# Mutating a two-helix binder against an isochorismatase

Our target was an isochorismatase from the Xanthomonadaceae, and the sequence used may be just one domain of the protein. The binding site ran across an exposed strand and its neighbouring loops and helices, offering hydrophobic side chains, open backbone groups and scattered charges.

Target sequence: MASTAGIRNGDHQRTALLVVDMINPLDFEGGEALMPHAEAAARAIAALARRARGRGEPVVYVNDNFMRWQADFREIVATVRDGTRGSGLAGELAPVEGDYFVLKPKHSGFLATPLEILLEKLDVGRLVVTGVATDGCILATATDAHMREYAVQVPPDCVAAQSEARSRRAVELMRDSMGIDVRPSREAFAEG

The starting binder was a minibinder of 63 residues in two helices: SNRKVTREELEELYEKLVEVNEKIQEAAKKGDKEKVFKLLKESSKRFREFYKAFRKFEEQLKQ

Every structure and binding effect here was computed from modelled interfaces, and none was measured. A script chose the mutations, and each trial was compared with the best design so far, which we will call the reference.

## Trial 1: V to K at position 18

Introducing V to K at position 18 was predicted to raise binding. On the binder's first helix, valine had made no steady contact, and the longer lysine only grazed target Q70. Elsewhere, binder F57 met target F73, while binder E11 lost F73 and binder F47 lost target Y61. These small exchanges did not clearly explain the gain. The variant became the reference.

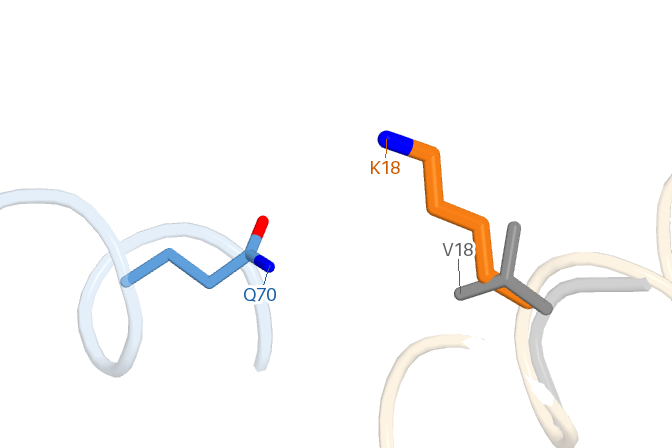
V to K at position 18 near target Q70, with the old side chain gray, the new one orange and target residues blue. These views use one predicted model apiece and draw its polar contacts as dashes; the text counts only contacts that most of the models share.

## Trial 2: R to V at position 7 and Y to K at position 51

The computed binding call for this pair was a large loss. Binder R7 had rested on target F73, close to the like charge of R74, and valine touched R74 instead. On the second helix, Y51 had covered target I23, A90, A94 and P95 and hydrogen-bonded to the A90 backbone. Lysine kept only I23, and the whole binder shifted. A charge in that nonpolar patch was a plausible cause, but the mutations were not separated. Neither was kept.

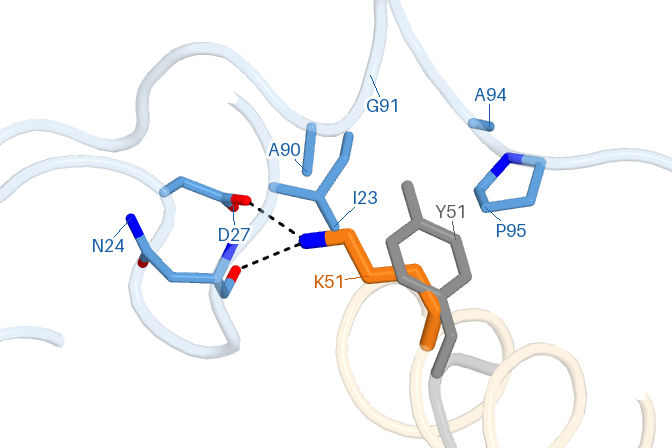
Y to K at position 51, with target residues including I23, A90, A94 and P95.

## Trial 3: L to N at position 40

The binder bearing L to N at position 40 was predicted to engage the target far less tightly than the reference. Leucine, on the second helix, had nestled against target P114 and L118. Asparagine retained L118 and hydrogen-bonded to the backbone of target F101, but lost P114. The new bond probably could not pay for placing a polar amide among hydrophobic neighbours. Leucine stayed.

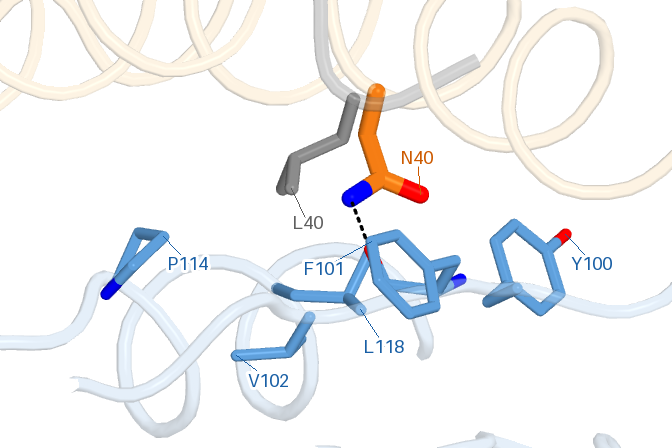
L to N at position 40, with target F101, P114 and L118 among the residues shown.

## Trial 4: K to L at position 35 and K to R at position 62

This variant was expected to bind more tightly than the reference. Binder position 35 made no steady contact with either side chain. Near the end of the second helix, R62 kept the lysine's contact with target V80 and exchanged a hydrogen bond to S87 for one to the R85 backbone. Binder Y14 also gained a bond to the target N65 backbone, and binder F47 regained Y61. Neither mutation could be credited alone, and both entered the reference.

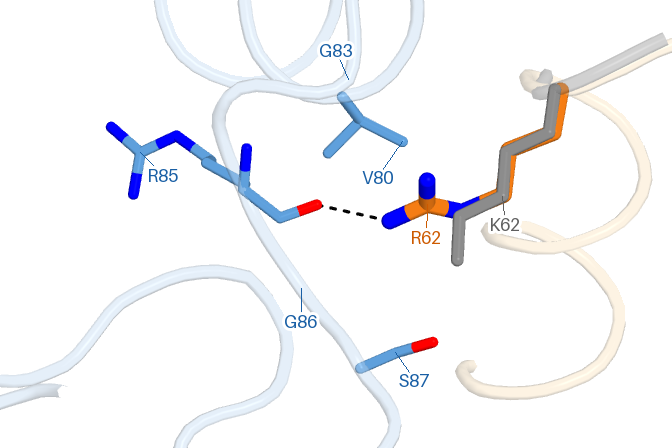
K to R at position 62, with target residues including V80, R85 and S87.

## Trial 5: Y to G at position 14

Against the reference, Y to G at position 14 roughly tied on predicted affinity. This first-helix tyrosine had lain against target N65, F66, W69 and Q70 and bonded to the N65 backbone. Glycine merely brushed M67. The contacts did not explain why losing a whole aromatic side chain cost so little. The reference kept tyrosine.

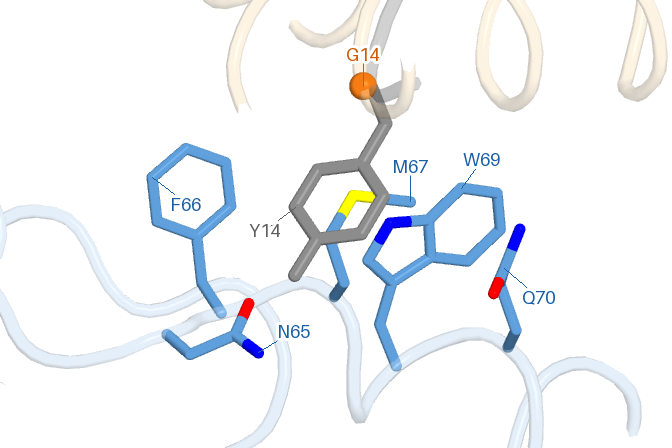
Y to G at position 14, with target N65, F66, M67, W69 and Q70.

## Trial 6: R to L at position 48

The variant with R to L at position 48 showed essentially unchanged binding in the prediction. From the second helix, both side chains leaned on target P95, V96 and E97. This suggested that arginine's hydrocarbon stem supplied the contact and its charge added little, even beside a glutamate. The mutation was not carried forward.

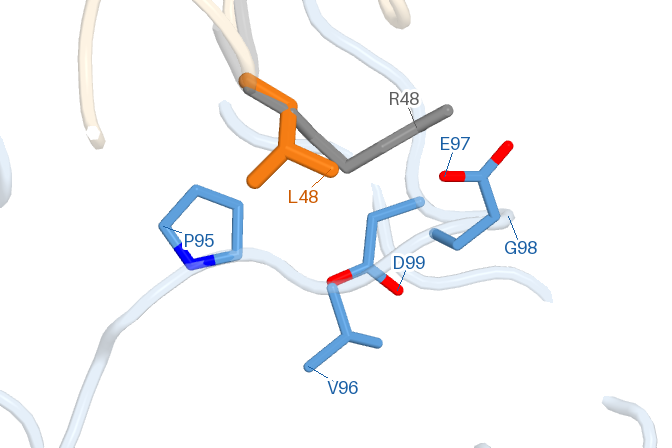
R to L at position 48, beside the target loop from P95 to D99.

## Trial 7: E to D at position 15

Introducing E to D at position 15 was predicted to leave binding intact. The first-helix glutamate had only skimmed target Q70, and the shorter aspartate made no steady contact, so there was apparently little to lose. Binder F57 picked up target V77 without clear benefit. The reference stood.

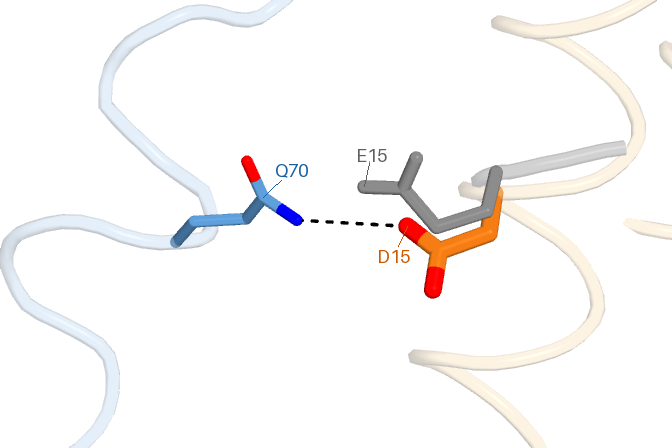
E to D at position 15, near target Q70.

## Trial 8: F to I at position 57 and L to M at position 61

The computed call for these two mutations was a loss. Both lay late in the second helix, facing a helix of the target. F57 had touched target F73, whereas isoleucine found no steady partner. L61 had spanned target V77, V80 and R81, whereas methionine held only V77. Binder L10 also lost target W69. Thinner hydrophobic packing was the likely reason, though the blame could not be divided. Both were dropped.

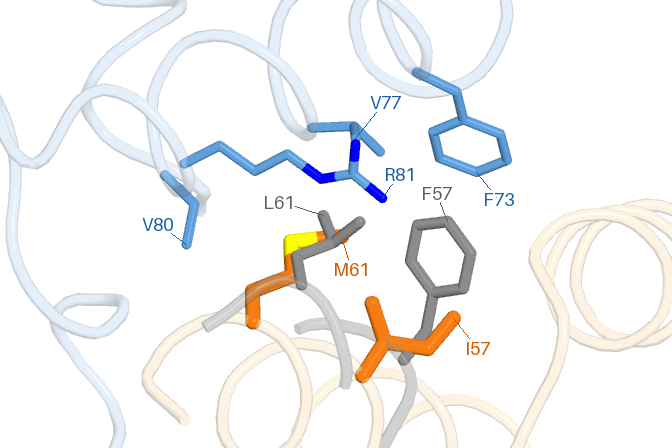
F to I at position 57 and L to M at position 61, with target F73, V77, V80 and R81.

## Trial 9: L to E at position 61

With L to E at position 61, the binder was modelled to engage the target less tightly than the reference. Glutamate kept target V80 and formed a salt bridge with R81, but gave up V77. Several other contacts rearranged, with binder F57 moving from target F73 to V77. An exposed salt bridge competes with water, and this one apparently could not replace leucine's fit against the valines. Leucine remained.

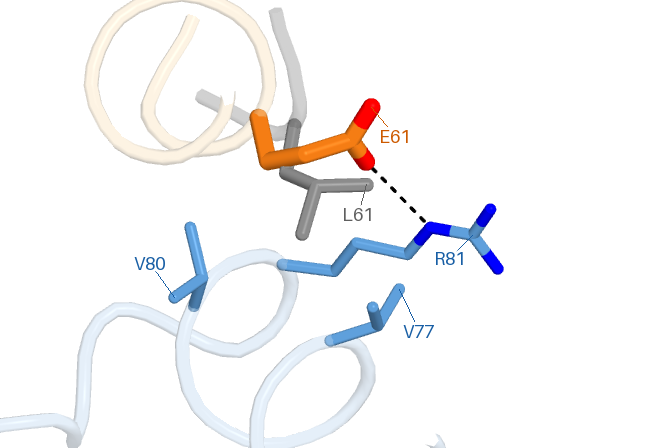
L to E at position 61, with target V77, V80 and R81.

## Trial 10: I to A at position 24

The variant with I to A at position 24 was expected to bind more tightly than the reference. Isoleucine had pressed against target P114, which alanine scarcely reached. However, binder K18 now touched target L103, binder N21 bonded to the L103 backbone, and binder Y14 bonded to the N65 side chain in place of its backbone. Binder F37 and S44 lost contact with target L122 and Y100, respectively. Removing bulk may have let the first helix settle against the strand. This became the reference.

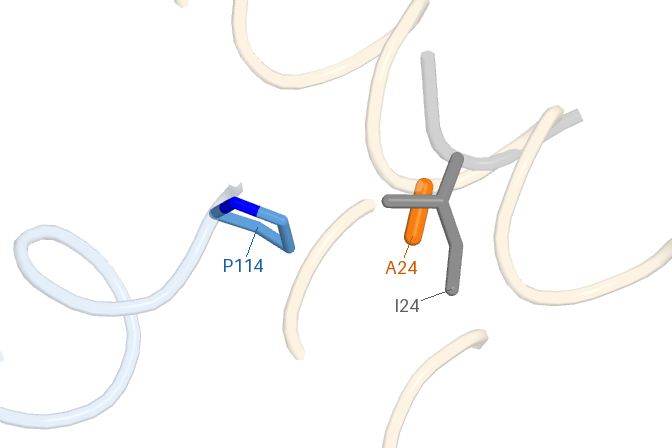
I to A at position 24, next to target P114.

## Trial 11: E to D at position 34

Against the new reference, E to D at position 34 about tied on computed affinity. Both acids, early in the second helix, formed a salt bridge with target K121. The flexible lysine could presumably accommodate either length. Glutamate was retained.

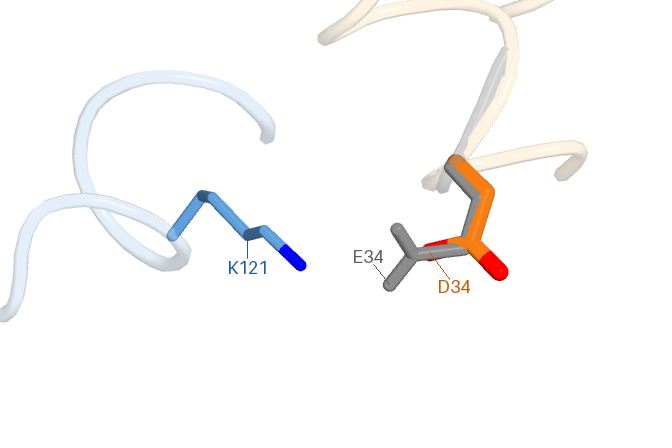
E to D at position 34, with target K121.

## Trial 12: F to L at position 54

The variant with F to L at position 54 showed little change in predicted binding. The second-helix phenylalanine had rested against target S87 and L89, while leucine made only glancing contact with I23 and W69. Binder F50 gained target F66, and binder R62 bonded to S87, perhaps compensating. The mutation was not adopted.

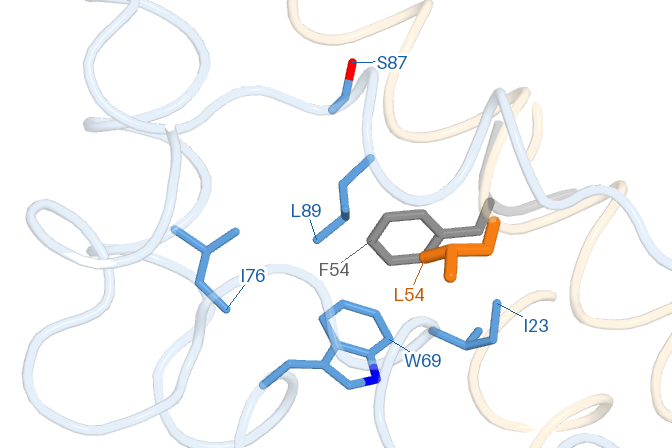
F to L at position 54, with target I23, W69, I76, S87 and L89.

## Trial 13: Y to G at position 14

Introducing Y to G at position 14, now alongside A24, was again predicted to leave binding intact. Tyrosine's hydrogen bonds to target N65 and the F66 backbone vanished, along with its packing against F66 and W69. Glycine grazed M67, and binder F50 reached F66 and M67, possibly filling in. Tyrosine stayed in the reference, although it appeared dispensable.

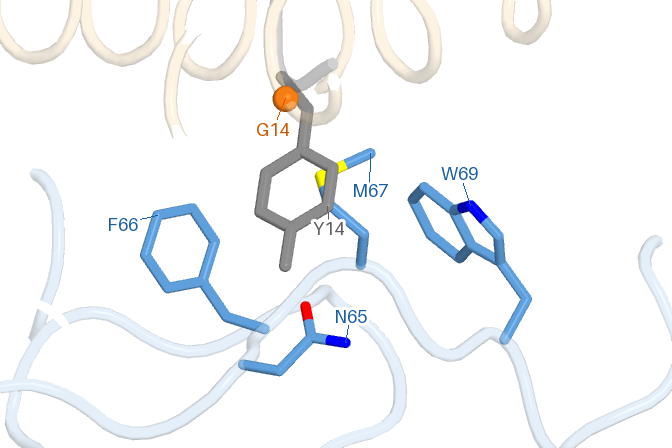
Y to G at position 14, with target N65, F66, M67 and W69.

## Trial 14: K to M at position 18

The computed binding call for K to M at position 18 was no appreciable change. Methionine preserved the lysine's contact with target L103 and added F66. Together with the earlier result for valine, this suggested that reach mattered more than positive charge here. Lysine was kept.

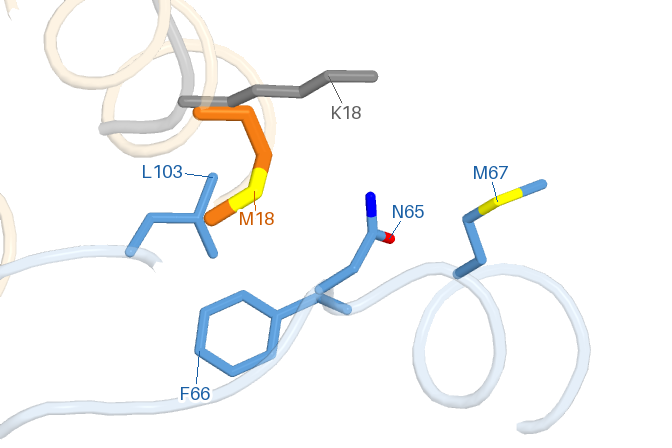
K to M at position 18, with target N65, F66, M67 and L103.

## Trial 15: Y to I at position 51

The binder bearing Y to I at position 51 was predicted to engage the target about as tightly as the reference. Isoleucine retained target A94 and P95 but lost L89 and the hydrogen bonds to the A90 and A94 backbone. Elsewhere, binder E58 gained a salt bridge with target R85, and binder K18 lost L103. Nonpolar cover seemed sufficient, consistent with the suspicion about lysine in trial 2. The reference was unchanged.

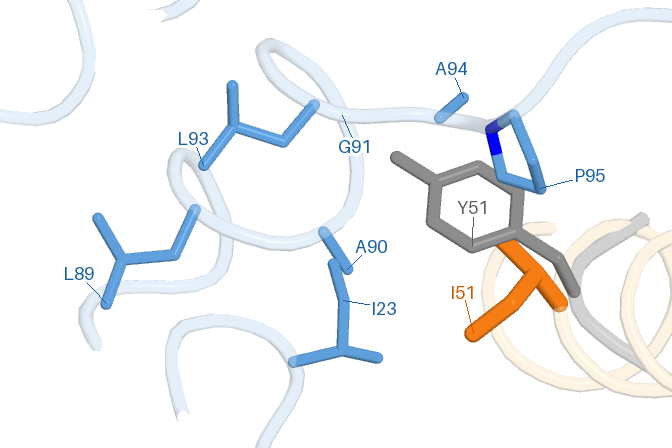
Y to I at position 51, with target residues including L89, A90, A94 and P95.

## Trial 16: F to H at position 54

The variant with F to H at position 54 was expected to bind about as well as the reference. Histidine kept target L89 and exchanged S87 for W69. Among other shifts, binder E34 lost its salt bridge to target K121. Since both leucine and this more polar ring were tolerated, position 54 appeared undemanding. Phenylalanine remained.

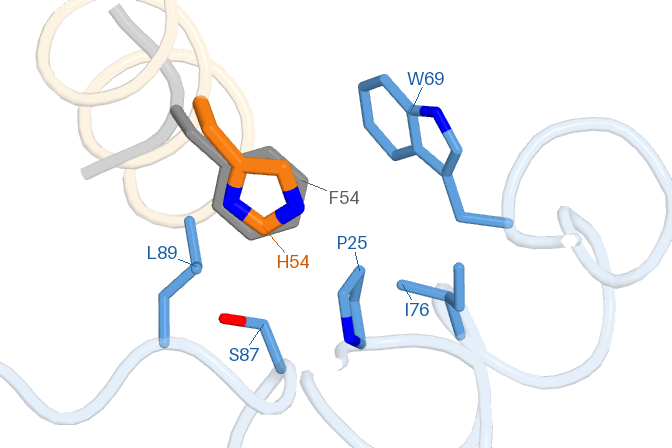
F to H at position 54, with target P25, W69, I76, S87 and L89.

## Trial 17: L to K at position 17

Against the reference, L to K at position 17 lost heavily on predicted affinity. The first-helix leucine had sat against target F101. Lysine touched both F101 and F66, while binder K18 lost target L103 and binder V36 lost P114. Despite gains at binder E58 and R62, stripping water from a charge between aromatic rings was probably too costly. The mutation was discarded.

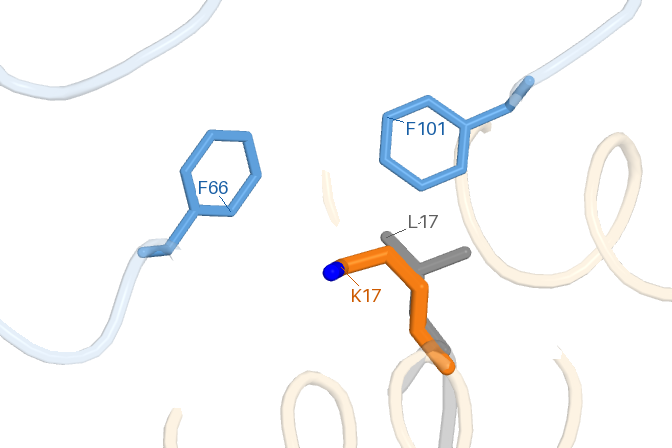
L to K at position 17, with target F66 and F101.

## The final design and what the target favored

The best design came from trial 10 and carried V to K at position 18, I to A at position 24, K to L at position 35 and K to R at position 62. It was predicted to bind far better than the start, with a confidently modelled interface.

Final sequence: SNRKVTREELEELYEKLKEVNEKAQEAAKKGDKELVFKLLKESSKRFREFYKAFRKFEEQLRQ

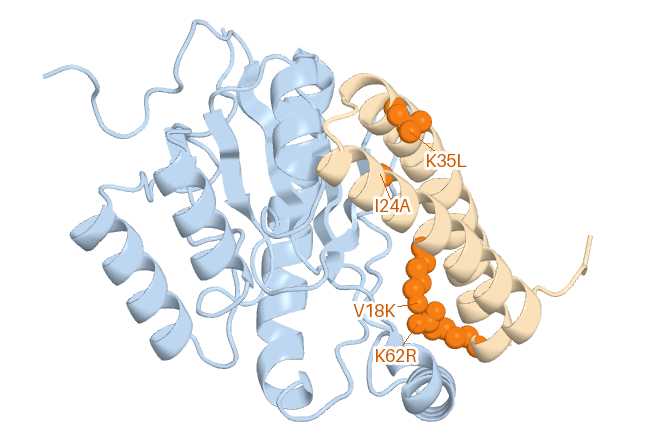
The final complex, with the target pale blue, the binder pale orange and the side chains that differ from the start as orange spheres.

The predictions favored hydrophobic side chains at three binder positions: L17 against target F101, L40 against V102, P114 and L118, and L61 against V77 and V80. Binder F37 and F47 also made broad nonpolar contacts, though neither was mutated, and F57 and R62 were tested only in pairs. Position 51 accepted tyrosine or isoleucine over target A94 and P95. A long side chain at 18 and a small one at 24 were favored, while positions 14, 15, 34, 48 and 54 tolerated the replacements tried.

What the predictions disfavored was polarity or charge at 17, 40 and 61, and possibly charge at 51. At 40 and 61, even a new hydrogen bond or salt bridge did not make up for the leucine it replaced.